# Substitutions in a minibinder against UniProt Q56419

The target is the protein with UniProt accession Q56419.

Target sequence: MEGRTLEEVQEEVFKRHGVLVPKKELEDLAKALEEAGLLLTEKVEARLKEEEEKLKRERPMRLAGLSYPEGEREARAFLEAFRASYPGEGEEARVLLMPHLEPSRVPEVYGAALAALEKTPPPERIYLVGVAHRPLKEKAAALPVPFQTPFGPALPDLPALQALDALLPFELFNTPLAFREEHSLELPLFFLKGRFPEARVLPLLVARRSPELGEALKVVLRDFPGLLVLAVDLSHVGPRFGDTPLTRTLAEEARRRDLGFLERLAEGEPEAALAFLGANPTRIDGVEVVASLLPLLRERKGKVLAHRLDLEAPTLSAVGAGTLVL

Starting binder sequence: SPIEEAKRLIEEAIRLAQEGREEELLEKLKEAIKILIENGASPEEVAEIAFRLAMEFVRRGAPPELILRLIKEVARAAEEAGASRETVWRIAIEAYERIREEVG

Modelled complex:
Amino acid sequence: MEGRTLEEVQEEVFKRHGVLVPKKELEDLAKALEEAGLLLTEKVEARLKEEEEKLKRERPMRLAGLSYPEGEREARAFLEAFRASYPGEGEEARVLLMPHLEPSRVPEVYGAALAALEKTPPPERIYLVGVAHRPLKEKAAALPVPFQTPFGPALPDLPALQALDALLPFELFNTPLAFREEHSLELPLFFLKGRFPEARVLPLLVARRSPELGEALKVVLRDFPGLLVLAVDLSHVGPRFGDTPLTRTLAEEARRRDLGFLERLAEGEPEAALAFLGANPTRIDGVEVVASLLPLLRERKGKVLAHRLDLEAPTLSAVGAGTLVL
Amino acid sequence: SPIEEAKRLIEEAIRLAQEGREEELLEKLKEAIKILIENGASPEEVAEIAFRLAMEFVRRGAPPELILRLIKEVARAAEEAGASRETVWRIAIEAYERIREEVG
């Protein structure tokens, strides 16, 4: 209907159905459809406003009973089972890279993160940096409210969040609705809160490379020390991601790409890690996060604790996940 | 001259800060920053305004969150006056560092 005159619509109906609909009836129908569309739009907008107002007070669990248990006792048993799936020892982390992929698909990768946390002194606060899966009004955002977990609320570090906001050329608290279903924060947070129940959290999302975020975080971390967590997945390959079906060769290439990237990060060379990805850095989920946080990653040496390329046989696709300590 | 008017507005803002008149201070601050940005002031020069005002708030026992808000308001005023995002970012960093060095 858009881009057509009522006369053109009338002629098309007559050609197809042999019925001449009076112009007034078409005008009445168009008006009724417009009014119905406006009313639907108003209902959707009102509901979104209600959700936004709720998110200004707290962020509820969305994945309890789906990705992790809802009850605290079962949640603690869940953590211990994941730790047991990684037989190695961790290392102390000042920066931890961990996945946000469905935990049951990469249990030993999350177990390696738990092993690192065992070696890490309890921080006063955790800078949790995830990947925005919904658009943000700016390059990055935060939500300065409690995030609910089976272990109780993860409280925001308001002084550190306010300092971060003050050091950015844009408003940090800009897109509450983007946090509503953001699993890249919720899934890692479950593990982090379970291990550090007293730590406050800075829940951050990156949508696009923001050098300003990295420079501001360098200053804030100096004055508000804590654990920096990059909650990112690695290679995304196969038809689910717009690529050709996964082959054994392509899977081996993805593993080498993931490990080459992680190893260069472990050498304290984040620019080299990004350059190693070649012309197609968008095949790794955390690229925008790493590219934003360069000042925090330079010259930090560490170790890759775990990696898995999780194969999705039904879709001929795969997602890489890793655990890196710096 | 525009520079002399900006200096006058800054001194008035400092007097308002000494008196705790925050709303009137913000009006003078925005006007002064606009003049400075339009006349090519460096990020360091704009950050000095935030520093001077912050010292008055510190003397009055203002909580840290008010000092951080002052930095943001200076940066926001510069943005509203047409400063680039890089300039706004530099102002905020310089102001924060100056204030932290003096206060701890």

All structures and binding effects are computed rather than measured, and may be mistaken.

## 1. K72N and R85V

The starting binder is the first template, the design on which substitutions are made. Its K72, in helix 4, forms a salt bridge with target D165 and hydrogen-bonds to the target backbone at D165, L168 and F170. Its R85, in helix 5, pairs with target E138 and bonds to the backbone of P169.

The predicted interface after K72N and R85V is less stable, and the template stays. The variant has no reliably modelled position on the target. Both replacements are shorter and uncharged, so probably neither sustains the original polar contacts, although their effects cannot be separated.

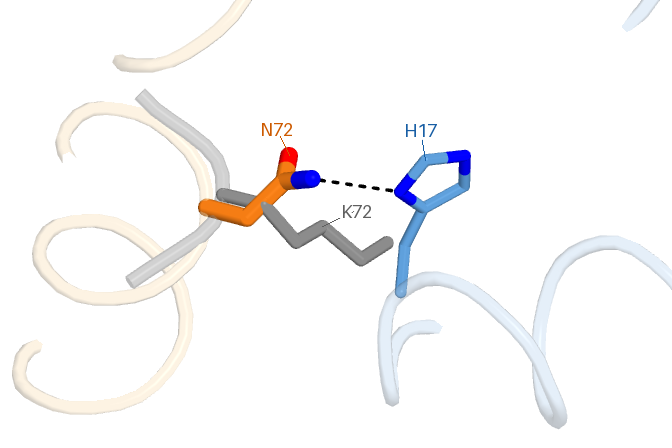
K72N near target H17, with the old binder overlaid on the new pose, the old side chain gray, the new one orange and the target residue blue. Throughout, dashed lines are the polar contacts of just the one model drawn; some don't hold up in repeat predictions, and the text doesn't count them.

## 2. V88I and A92W

In binder helix 5, V88 rests against target P169 and A92 against target L167. Predicted affinity after V88I and A92W stands below that of the template, and neither is kept. No dependable binding geometry emerges. Both substitutions add bulk, tryptophan especially, which may crowd the helix off this hydrophobic patch.

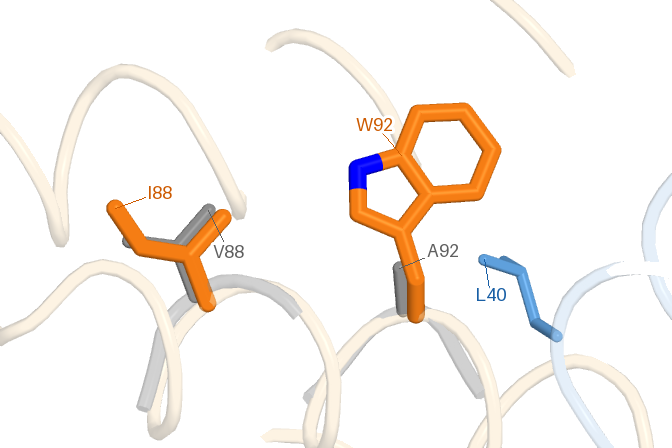
A92W and V88I with target L40, the old binder overlaid on the new pose.

## 3. A75G and V88A

Binder A75, in helix 4, has no consistent target contact, while V88 touches target P169. For A75G with V88A, the computed binding verdict is strongly favorable, and the variant becomes the template. Neither new residue keeps a steady hold on the target, so the contacts do not explain the gain.

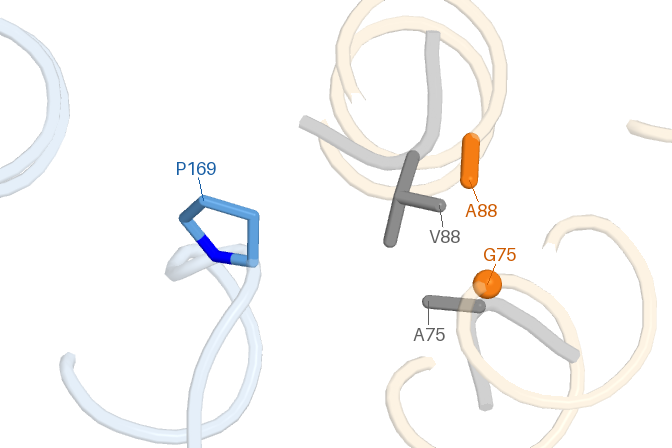
V88A and A75G with target P169.

## 4. E56A, G75A, A88V and W89Q

This step reverses both preceding substitutions and adds E56A in helix 3 and W89Q in helix 5. Of the outgoing binder residues, only W89 consistently meets the target, bonding to the backbone of L167 and lying against P169, E212 and E215.

The modelled interface is far more stable, and the new template differs from the start only by E56A and W89Q. Binder Q89 hydrogen-bonds to the backbone of both target L167 and E212, while binder V88 and A92 regain target P169 and L167, respectively. The glutamine amide may suit this site by bridging two backbone segments, though the step does not isolate its effect.

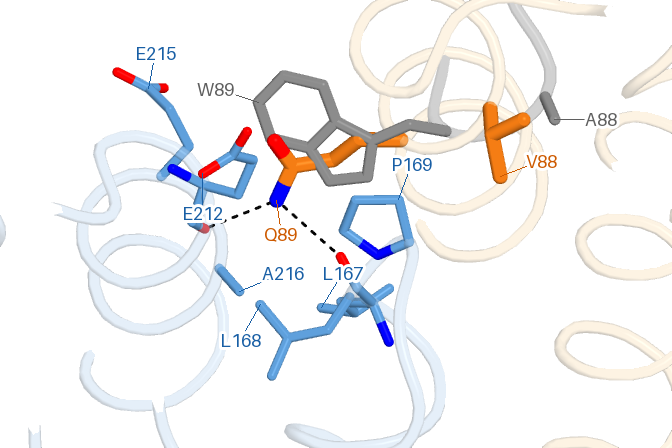
W89Q and A88V with target L167, P169, E212 and E215.

## 5. A56E and Q89L

Binder A56 makes no regular target contact, whereas Q89 links the backbone of target L167 and E212. Expected affinity after A56E and Q89L falls far below that of the template, which is retained. The binder's placement becomes uncertain. A leucine side chain cannot form hydrogen bonds, making loss of the glutamine bridge the likelier cause, although A56E may contribute.

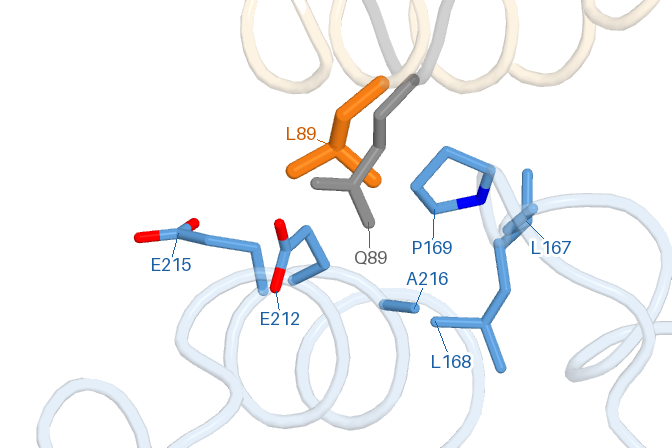
Q89L with target L167, P169, E212 and E215.

## 6. R100E

Binder R100, in helix 5, forms a salt bridge with target D223 while lying against the like-charged target R222. For R100E, the predicted verdict is strongly unfavorable, and arginine stays. No well-defined complex is obtained. Glutamate could in principle pair with target R222, but this single substitution suggests that complementing target D223 matters more.

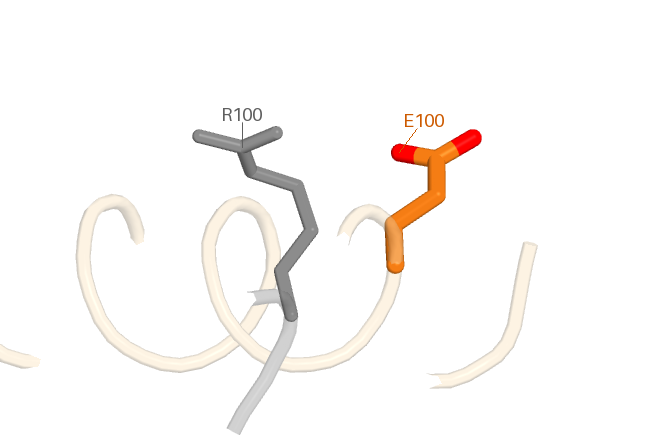
R100E, with the old binder overlaid on the new pose and no target residue near enough to draw.

## 7. K72R and E79M

Binder K72 engages target D165 and the neighboring backbone, while E79, also in helix 4, only grazes target P169. The computed interface after K72R and E79M is much less stable, so the template is unchanged.

Binder R72 keeps the salt bridge to target D165 but loses the backbone hydrogen bonds. Binder R76 switches from target E171 to D165, and binder I93 leaves target L167. New packing, of binder M79 on target P169 and binder I71 on target A166, does not compensate. Lysine's compact ammonium group probably fits the backbone carbonyls better than arginine's broad guanidinium, although the two substitutions are not tested separately.

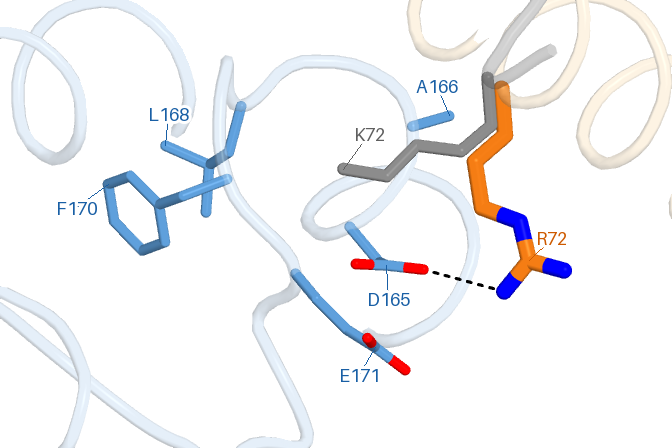
K72R with target D165, A166, L168, F170 and E171.

## 8. A56E and L68Y

Binder L68, in helix 4, lies against target Q162, A163 and A166, and binder A56 has no steady partner on the target. Predicted affinity after A56E and L68Y stands slightly above that of the template, and both are carried forward. Binder Y68 touches target Q162 and A163 but not A166, and binder E56 adds no contact, leaving the small gain unexplained.

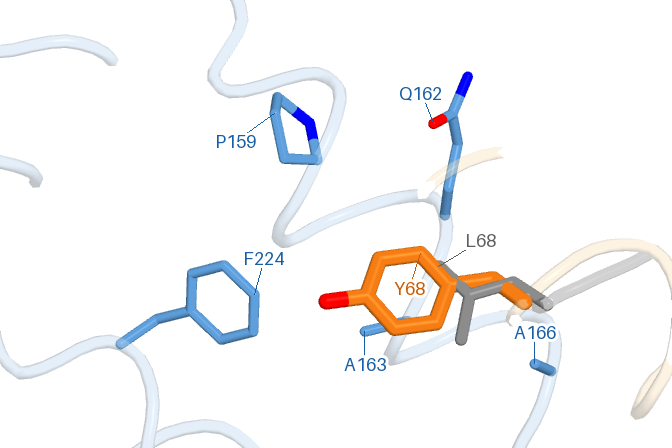
L68Y with target P159, Q162, A163, A166 and F224.

## 9. Y68L and A77L

Binder Y68 sits against target Q162 and A163, while A77, in the same helix, does not regularly reach the target. For Y68L with A77L, the modelled verdict is about neutral, and the template stays. Binder L68 recovers target A166, binder L77 finds no lasting contact, and binder R76 loses its salt bridge to target E171. These changes may offset each other or may all be minor.

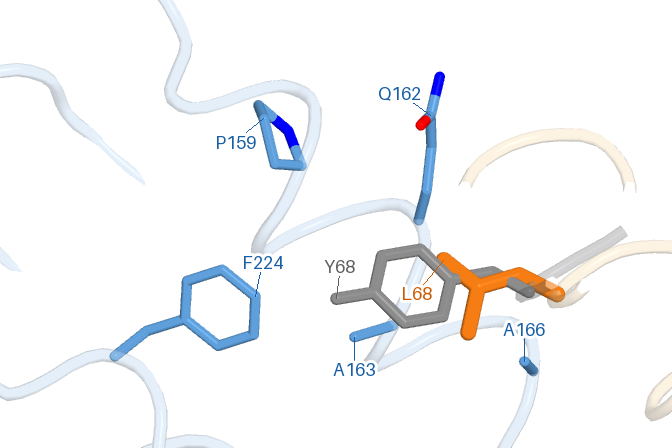
Y68L with target P159, Q162, A163, A166 and F224.

## 10. R85Y and Y96R

Binder R85 pairs with target E138 and touches P169. Binder Y96, further along helix 5, covers target L167 and V219 and hydrogen-bonds to D223. The interface after R85Y and Y96R is predicted to be far less stable, and both are discarded. The binder cannot be placed with confidence. Arginine at 96 probably replaces the aromatic ring poorly on a nonpolar surface and brings positive charge near target R222; losing the charge at binder position 85 may also matter.

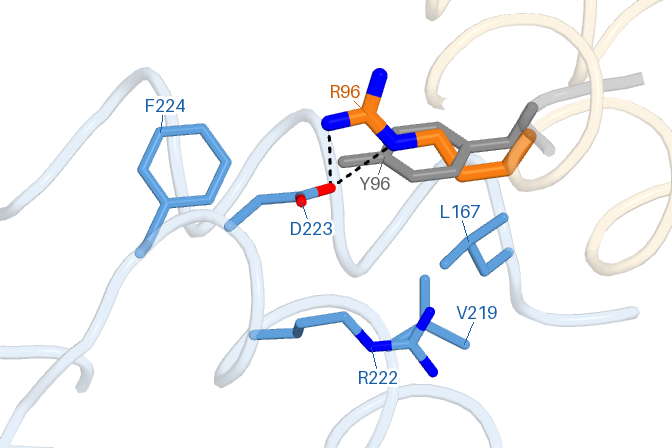
Y96R with target L167, V219, R222, D223 and F224.

## 11. Y96W and R100D

Binder Y96 and R100 both engage target D223, by a hydrogen bond and a salt bridge, respectively. Computed affinity after Y96W and R100D lies far below that of the template, which is kept. The bound arrangement is unresolved. Aspartate plausibly repels target D223, as glutamate may in step 6, so the result says little about tryptophan alone.

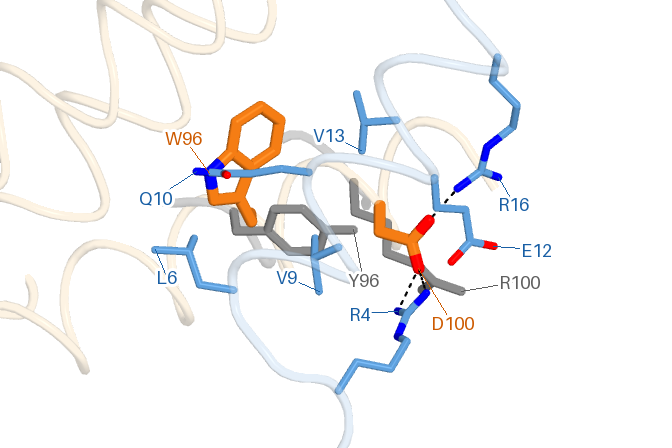
Y96W and R100D with target R4, L6, V9, Q10, E12, V13 and R16, the old binder overlaid on the new pose.

## 12. Y68L and E79K

Binder Y68 contacts target Q162 and A163, and binder E79 brushes target P169. For Y68L with E79K, the predicted verdict is favorable, and the variant becomes the template.

Binder L68 keeps the same partners, binder K79 lightly touches target E138, P169 and F170, and binder E65 gains a backbone hydrogen bond with target Q162. Reversing the charge near target E138 may improve the electrostatics, but K79 forms no salt bridge and cannot be credited alone.

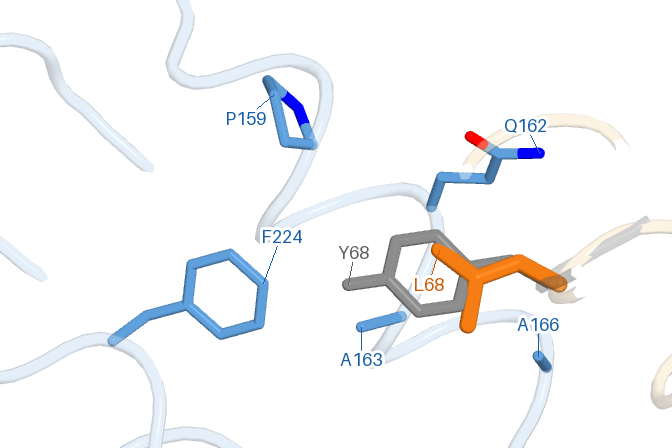
Y68L beside target P159, Q162, A163, A166 and F224.

## 13. K79E and S84D

Binder K79 skims target E138, P169 and F170, while S84, in a binder loop, has no persistent target contact. The modelled interface after K79E and S84D is about as stable as before, and the template stays. Binder E79 just reaches target P169, and binder D84 remains disengaged. Binder E65, L68 and I93 add packing against target Q162, A166 and E215, respectively. A positive charge at binder position 79 therefore appears dispensable.

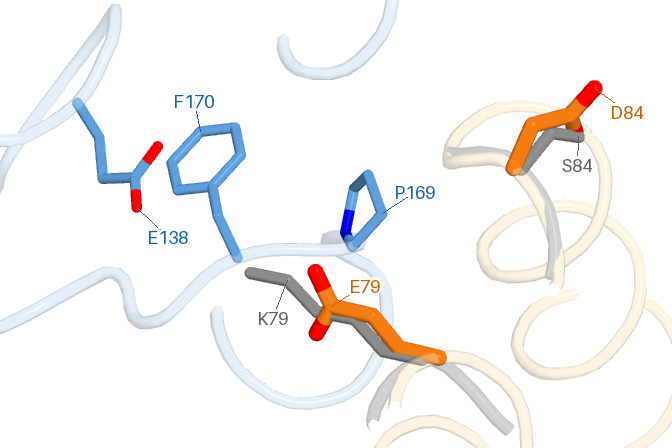
K79E and S84D with target E138, P169 and F170.

## 14. E80A

Binder E80, in helix 4, makes no sustained contact with the target. Expected affinity after E80A is roughly level with that of the template, and the substitution is not adopted. Binder A80 likewise stays clear, while binder E65 gains packing against target Q162, and binder L68 and I71 against target A166. Position 80 probably contributes little to the interface.

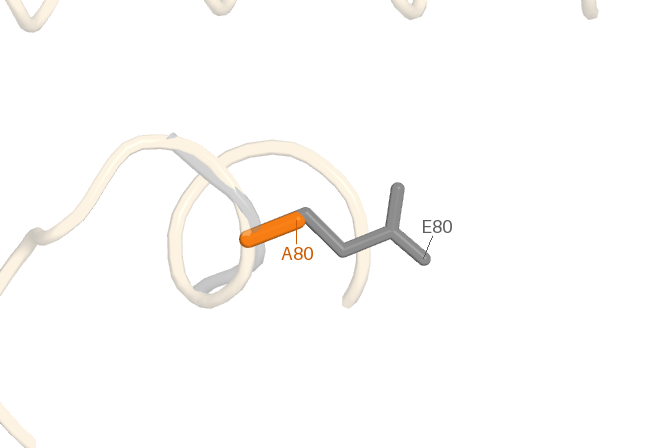
E80A, with no target residue near enough to draw.

## The final design and what the target wants

The best design is that of step 12, which differs from the start by E79K and W89Q. It is predicted to bind far better than the starting binder, with a confidently modelled interface.

Final binder sequence: SPIEEAKRLIEEAIRLAQEGREEELLEKLKEAIKILIENGASPEEVAEIAFRLAMEFVRRGAPPELILRLIKEVARAAKEAGASRETVQRIAIEAYERIREEVG

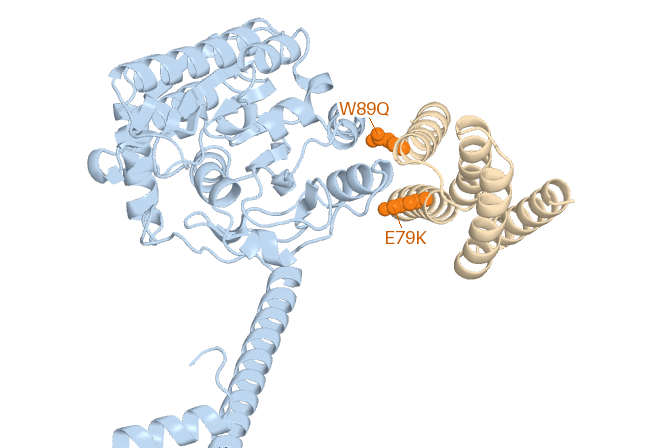
The final complex, with the target pale blue, the binder pale orange and the side chains that differ from the start as orange spheres.

The predictions favor a hydrophobic center flanked by polar anchors on binder helices 4 and 5. Binder V88, A92, I93 and the ring of Y96 cover target L167, P169 and V219, while leucine or tyrosine at binder position 68 meets target Q162 and A163. Lysine at 72 and glutamine at 89 are favored, apparently for their hydrogen bonds to the target backbone. Binder R100 complements target D223, and binder R76 and E97 pair with target E171 and R222.

The clearest thing the predictions disfavor is an acidic residue at binder position 100. Paired substitutions also argue, less directly, against asparagine or arginine at 72, leucine at 89, added bulk at 88 and 92, and replacing R85 or Y96. Binder positions 56, 77, 80 and 84 appear more tolerant, and position 79 accepts either charge.